# Substitutions in a minibinder against a YkgJ family protein

The target is a YkgJ family cysteine cluster protein from Geobacteraceae: MEWEREWVKAVAAVDAVFQALPQEKAHRLHELSRAMVALKERMQRLVEQVEAAESCAGCGGACCVCGKYHFSAADLLAYRATGEPLFSPRFDNGLCPYLGEPGCLIPPGYRPFNCITFNCELIEDRLAHSDVSRFYLMERELKGLYAEIRSLFPGGAMDGPLLRHAVPAP

The starting design is a minibinder of 85 residues: EAVDKAGLSAEEAVRRVRREVNRRQFFSVEDPEEQVYNLERANGTVVAVPSGDLDERLDAFAYELSQIEDPEERRREAEGLRVVQ

Modelled complex:
Amino acid sequence: MEWEREWVKAVAAVDAVFQALPQEKAHRLHELSRAMVALKERMQRLVEQVEAAESCAGCGGACCVCGKYHFSAADLLAYRATGEPLFSPRFDNGLCPYLGEPGCLIPPGYRPFNCITFNCELIEDRLAHSDVSRFYLMERELKGLYAEIRSLFPGGAMDGPLLRHAVPAP
Amino acid sequence: EAVDKAGLSAEEAVRRVRREVNRRQFFSVEDPEEQVYNLERANGTVVAVPSGDLDERLDAFAYELSQIEDPEERRREAEGLRVVQ
């Protein structure tokens, strides 16, 4: 399938940009990536009080139908900047390529923005309203970190999903 | 509950909008930074809000609610805020 080739090409393109970063930008990217990972882990811990991971595993990831398009260049940059080993996607089942047997293969600190911020009704309805409000404040902070990472790359070079729904025109 | 009744109504409206926005982002194949959300008010007025402006717009809405003295009017305004097509 051509998605494996598209993945390899997209990863290689981001890796080339990462390897070419000036020292000052590479240092800033590392700082921002560490902050982003820590914030996403805090967001996940908040929803784990209502066993969010178990609920999603029980559903088998049924709602992750668009997940292929959520993993962004910024998410890959966070992997590279912090040294986390990148997962191997599977494009063979019509579901999210980042979904494994026990659930999402992406650790919480590295999950795409759309994935870490979405809480289905099975999760959100069980949280205290004050915890939901705190979650959305962390989401606001997370948007800021993504914006700072993207700003290191002029002209929008690292904006958007790694794999696109349609091939962009040149 | 450190927030007064006007603040609680605003928080409920904001949570409802954020939940719907996050749901739309999760089920979309498009870049969330390029999205525009249509927010409808209780009187039917619709405002197009780019993704990057959403937090500030919701903050402004919460402030507007805090200025409404009539509790019934305040509740109607809070309950009427929603994301539309």

The binder's first helix lies across the site. Its F26 and F27 meet a largely nonpolar target patch around C63 and F118, its N22 hydrogen-bonds to the target's T117 backbone and E139, and its R19 pairs with target E124 and D125. The following loop reaches target Y69, P161 and R150. From the second helix, binder D55 and D59 face a basic patch formed by target R140 and K143. Throughout, residues named with numbers up to 59 are the binder's, and those from 63 upward are the target's.

All structures and verdicts on binding here are computed predictions, not measurements.

## Step 1: E33Q and E56R

Problem: What follows when E33Q neutralizes a loop charge and E56R reverses one in the second helix?

Solution: Predicted binding is about unchanged, and the starting design stays. Q33 still rests against target R150, with a hydrogen bond replacing the salt bridge, which suggests that this charge pair is dispensable. Position 56 has no lasting contact with the target in either form.

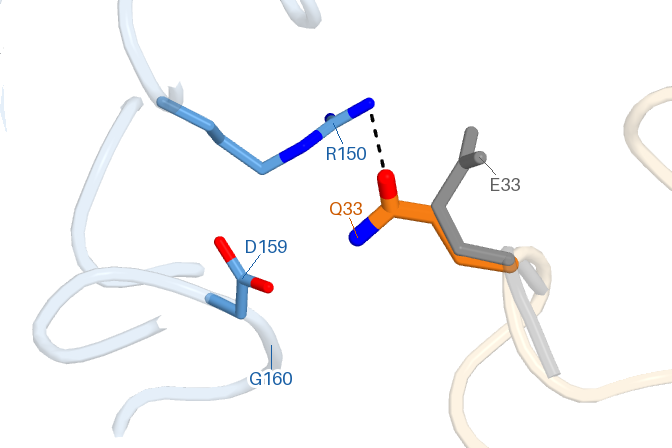
E33Q is shown with target R150, D159 and G160, with the old side chain gray, the new one orange and target residues blue. Only one of the repeated predictions is pictured each time, with dashes for its possible hydrogen bonds; only those that persist from model to model count as bonds in the text.

## Step 2: R23Q and D55E

Problem: How does the binder fare with R23Q in its first helix and D55E in its second?

Solution: The pair is predicted to impair binding and is dropped. Q23 lies against target F118 as the arginine does. E55, a methylene longer than aspartate, keeps the salt bridge to target R140 but loses the one to K143, although the backbone of binder S51 gains a hydrogen bond to that lysine. Either substitution could carry the cost.

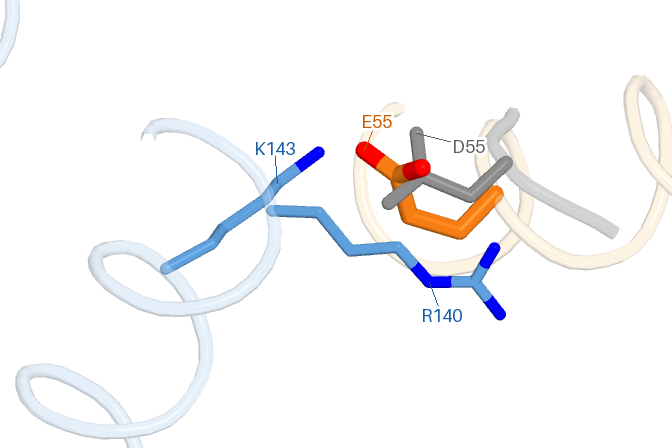
D55E appears beside target R140 and K143.

## Step 3: Q25R and F27G

Problem: Near the end of the first helix, Q25R adds a charge and F27G removes a ring. What is the net effect?

Solution: Modelled binding stays about level, so neither is kept. R25 retains the backbone hydrogen bond to target N114 and adds packing against F113 and N114, a hydrogen bond to T117 and a salt bridge to E139, though it approaches the positive K143. G27 gives up the ring's contacts with target C63, V65 and F118. A gain and a loss may be cancelling.

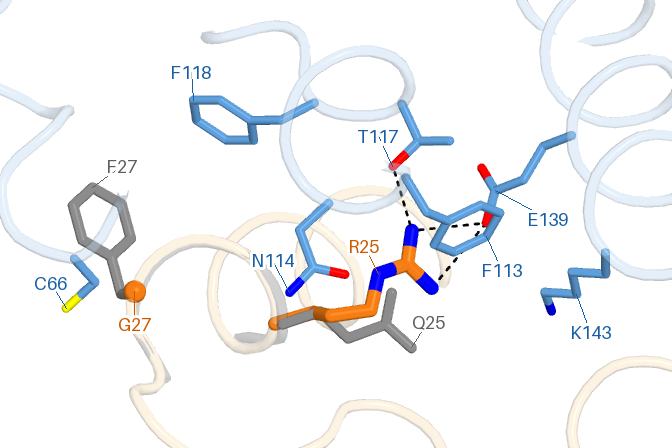
Q25R and F27G are drawn with target C66, F113, N114, T117, F118, E139 and K143.

## Step 4: R23E and D55Y

Problem: What happens when R23E puts an acid in the first helix and D55Y removes one from the second?

Solution: These substitutions are predicted to diminish binding and are set aside. E23 still touches target F118. Y55 leans on target R140 and K143 and hydrogen-bonds to E139, but a neutral ring cannot keep aspartate's salt bridges. That loss is a plausible cause, even with binder E33 now pairing with K143, though the reversal at 23 may contribute.

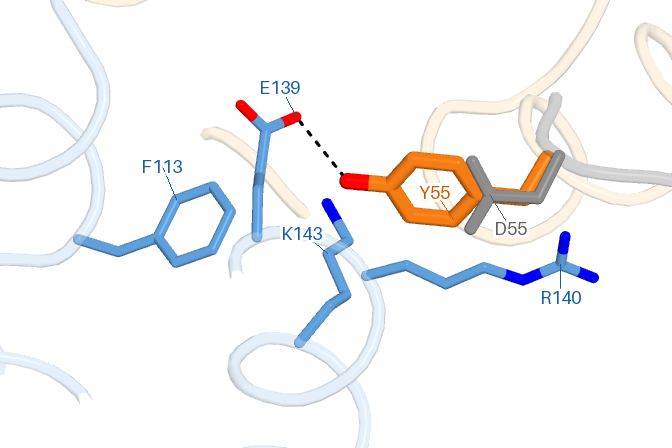
D55Y is shown among target F113, E139, R140 and K143.

## Step 5: N22H and S28N

Problem: How do N22H in the first helix and S28N in the following loop affect the design?

Solution: They are predicted to impair binding severely and are discarded. H22 preserves the hydrogen bonds to the target's T117 backbone and E139 while adding packing that extends to F118 and Y136. Position 28 only grazes the target before and after. Binder R19 loses its packing against target E124, but the contacts do not explain so large a decline.

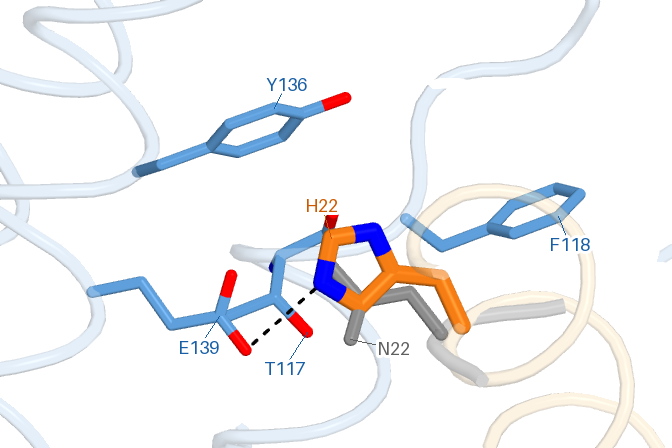
N22H appears with target T117, F118, Y136 and E139.

## Step 6: F26Q and F27D

Problem: F26Q and F27D make the end of the first helix polar. What results?

Solution: The change is predicted to diminish binding greatly, so the starting design stands. Q26 still meets target F118 and hydrogen-bonds to the C63 backbone, but the ring's packing against C63, C64, H70 and C115 is gone. D27 merely brushes target C66. Polar groups are costly to remove from water and probably make poor cover for this patch.

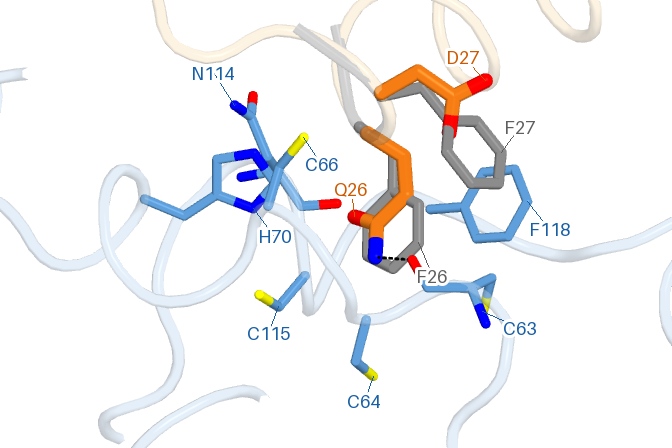
F26Q and F27D are shown with target C63, C64, C66, H70, C115 and F118.

## Step 7: F26Y and D55E

Problem: What comes of F26Y and D55E, a conservative substitution in each of the first two helices?

Solution: Together they are predicted to impair binding, and neither is retained. Y26 keeps the phenylalanine's partners, and this time E55 pairs with both target R140 and K143, so the contacts offer no explanation. Burying a hydroxyl or ordering a longer acid might be costly. D55E also features in step 2, which makes it a suspect.

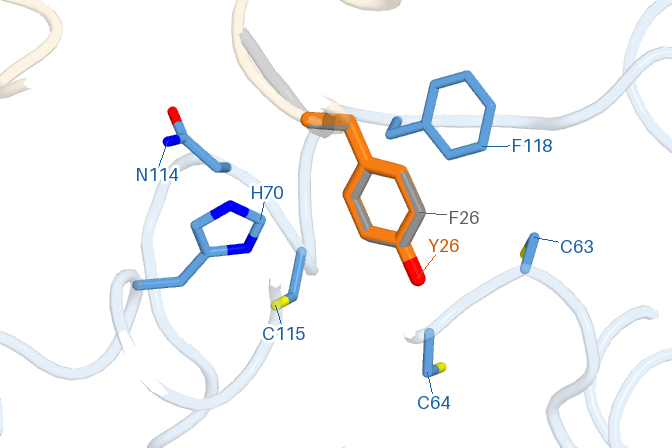
F26Y is drawn amid target C63, C64, H70, N114, C115 and F118.

## Step 8: Q25L and V29T

Problem: Q25L makes a helix position nonpolar, while V29T adds a hydroxyl in the loop. How does binding respond?

Solution: The prediction is much the same, and the starting design remains. L25 keeps the hydrogen bond to target N114, which uses the binder's backbone and so needs no particular side chain. T29 stays against target Y69 and exchanges H165 for C66, while binder D31 leaves target P161. These shifts appear tolerable together.

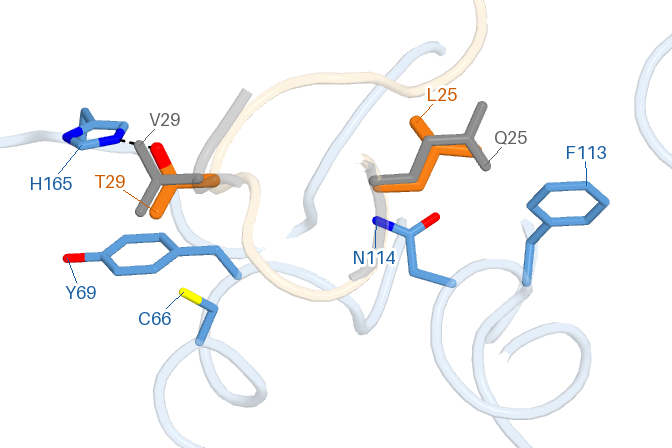
V29T and Q25L appear with target C66, Y69, F113, N114 and H165.

## Step 9: N22S and F27L

Problem: What is the effect of shrinking two first-helix side chains through N22S and F27L?

Solution: This step is predicted to diminish binding and is not carried forward. Serine loses the hydrogen bonds to target T117 and E139, presumably for lack of reach, and L27 makes only glancing contact with C63 and C66. Since step 3 tolerates losing the ring at 27, suspicion falls on N22S, although R25 may be compensating in that step.

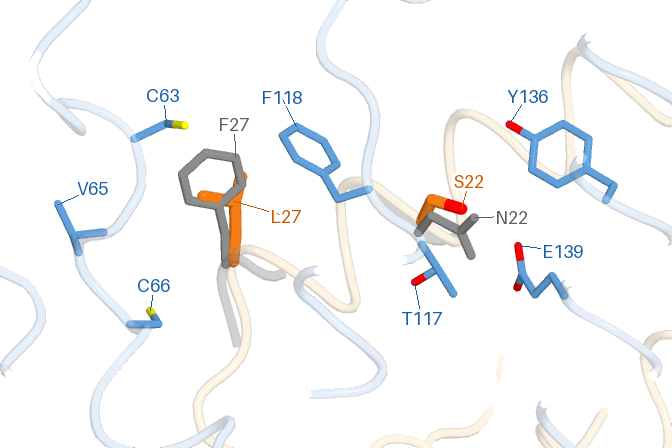
N22S and F27L are shown with target C63, V65, T117, F118, Y136 and E139.

## Step 10: R19W and E33V

Problem: R19W in the first helix and E33V in the loop replace charges with hydrophobic groups. What follows?

Solution: The pair is predicted to boost binding, making this the best design so far. W19 gives up the salt bridges to target E124 and D125 but still lies against E121 and E124, reaches F118 and hydrogen-bonds to the N119 backbone. Binder R15 leaves target H129 to pair with E124. V33 loses the salt bridge to target R150 and hardly meets it, so the broad indole ring seems the likelier source of the gain.

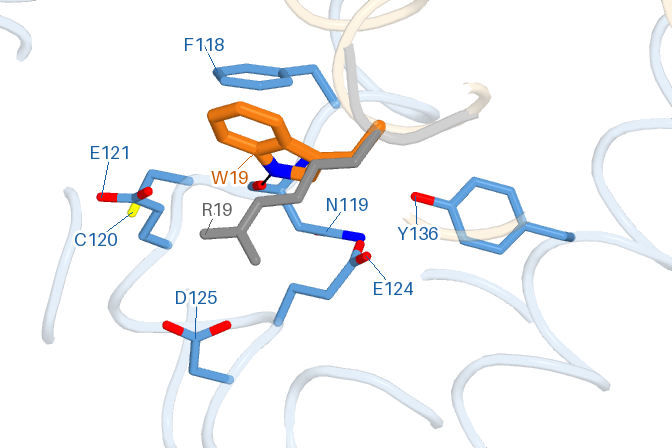
R19W is drawn with target F118, N119, E121, E124 and D125.

## Step 11: R15V and N22W

Problem: With W19 and V33 carried forward, what do R15V and N22W do in the first helix?

Solution: They are predicted to impair binding sharply and are dropped. In the best design so far, R15 pairs with target E124, and N22 hydrogen-bonds to T117 and E139. The variant cannot be placed reliably, so its contacts are unknown. Tryptophan may be too bulky for the space at 22, and valine cannot form a salt bridge.

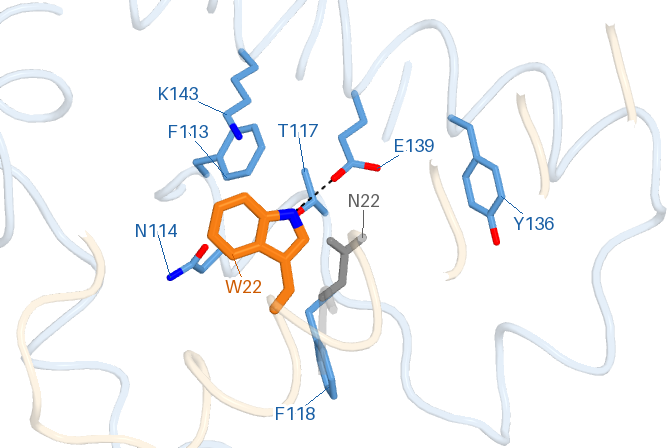
N22W appears with target residues including T117, F118, Y136 and E139.

## Step 12: R23I and D59W

Problem: How does the design respond to R23I in the first helix and D59W in the second?

Solution: Predicted binding is greatly diminished, and both are rejected. Beforehand, R23 rests on target F118 and D59 pairs with R140; afterward, the binder's position is uncertain. Losing an acid beside the basic patch is a reasonable explanation, but the effect of isoleucine cannot be separated from it.

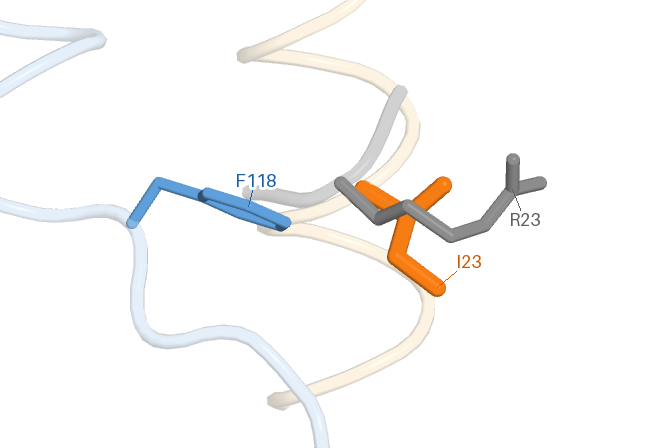
R23I is shown next to target F118.

## Step 13: F26L and P32A

Problem: What happens with F26L in the first helix and P32A in the loop?

Solution: The combination is predicted to impair binding severely, leaving the best design so far in place. No dependable arrangement of the complex emerges. Branched leucine may fit poorly where F26 meets target C63, H70 and F118. P32 only skims target F113 and N114, but its rigid ring could help shape the loop, so either substitution may matter.

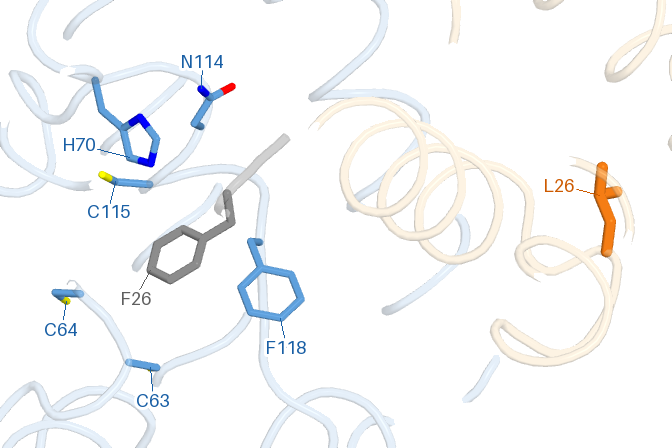
F26L, overlaid on the earlier design's pose, is shown with target C63, C64, H70, N114, C115 and F118.

## Step 14: Q25R and F26M

Problem: What do the neighbouring first-helix substitutions Q25R and F26M do together?

Solution: They are predicted to improve binding, and the variant becomes the best design so far. As in step 3, R25 lies along target F113 and N114, hydrogen-bonds to T117 and pairs with E139, but now binder F27 remains. M26 keeps target C63 and F118 and adds N114, while giving up packing against C64, H70 and C115. Arginine plausibly supplies the gain while flexible methionine preserves nonpolar cover, though neither is tested alone.

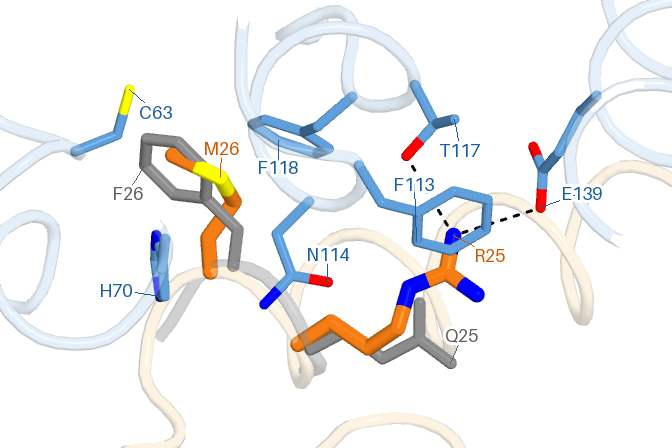
F26M and Q25R appear with target C63, H70, F113, N114, T117, F118 and E139.

## Step 15: E1Q and W19R

Problem: With R25 and M26 now included, what comes of E1Q at the binder's N terminus and the reversion W19R?

Solution: This is predicted to diminish binding, so E1 and W19 stay. R19 recovers its salt bridges to target E124 and D125 but loses F118 and the N119 backbone, and binder R15 returns from E124 to H129. Position 1 has no stable target contact either way, which supports the inference that tryptophan suits position 19 better than arginine does.

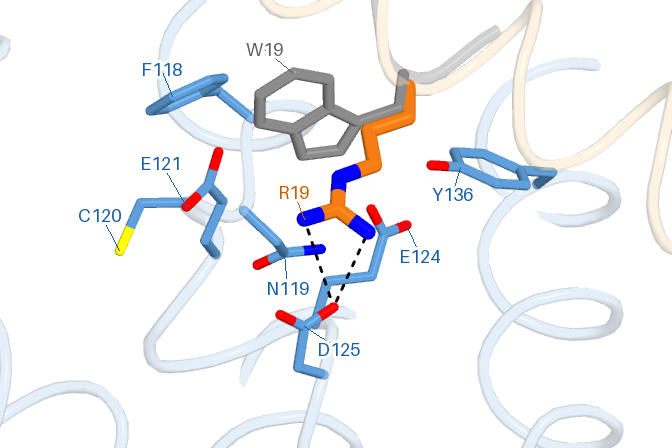
W19R is drawn beside target F118, N119, E121, E124 and D125.

## Step 16: V29F and V33D

Problem: In the loop, V29F adds bulk and V33D adds a negative charge. What is the outcome?

Solution: The two are predicted to impair binding and are not kept. F29 retains target Y69 and H165 and adds C66, while D33 trades packing against R150 for a salt bridge. Nearby, binder R25 stops packing against target N114, and the backbone of binder S28 loses its hydrogen bond to H70. The larger ring may be displacing its neighbours.

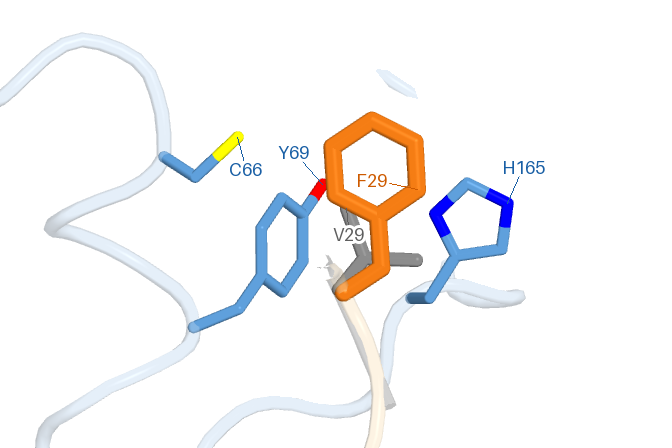
V29F is shown with target C66, Y69 and H165.

## Step 17: R15N and V33D

Problem: What if V33D is paired instead with R15N in the first helix?

Solution: Binding is predicted to hold roughly steady, and the best design so far is retained. N15 loses the salt bridge to target E124 but keeps V132, touches Y136 and hydrogen-bonds to S133. D33 again pairs with target R150, while binder D31 ceases to. These exchanges may balance, and the comparison points tentatively to V29F as the liability in step 16.

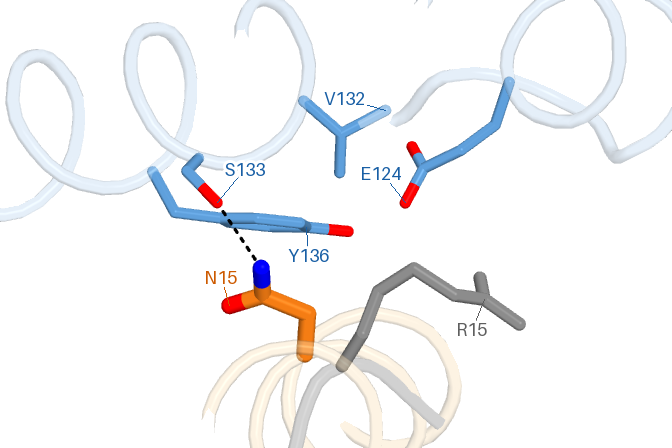
R15N appears with target E124, V132, S133 and Y136.

## The design with R19W, Q25R, F26M and E33V

The best design overall comes from step 14 and is predicted to bind better than the start: EAVDKAGLSAEEAVRRVRWEVNRRRMFSVEDPVEQVYNLERANGTVVAVPSGDLDERLDAFAYELSQIEDPEERRREAEGLRVVQ

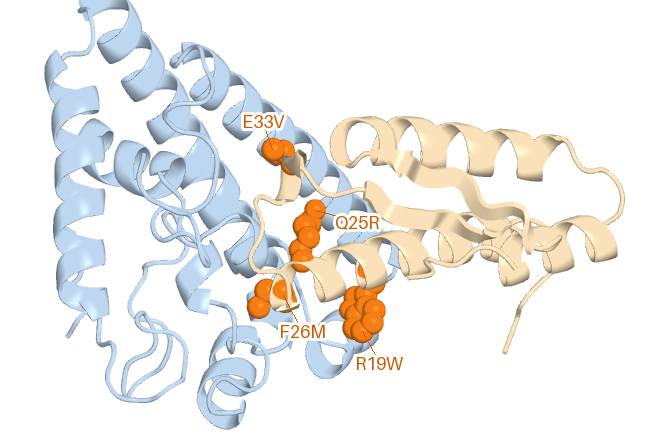
The whole final complex shows the target in pale blue and the binder in pale orange, with side chains that differ from the start as orange spheres.

## What this target wants from a binder

The predictions favor an interface carried by the binder's first helix, gathered around target F118. They favor tryptophan at 19, asparagine at 22 and arginine at 25, the last two sharing target T117 and E139. Methionine or phenylalanine at 26, alongside F27, covers the nonpolar patch near target C63. In the second helix, aspartates at 55 and 59 complement the basic patch at target R140 and K143. Binder positions 15 and 33 appear more permissive, and 29 accepts the compact valine or threonine.

Because substitutions come in pairs, the warnings are inferences. The predictions disfavor making 26 and 27 both polar, resizing N22, enlarging 29 and replacing the aspartates at 55 or 59. Every variant that alters binder R23 also fares worse, as do those with tyrosine or leucine at 26, so a retained contact or a similar side chain is no guarantee of equal predicted binding.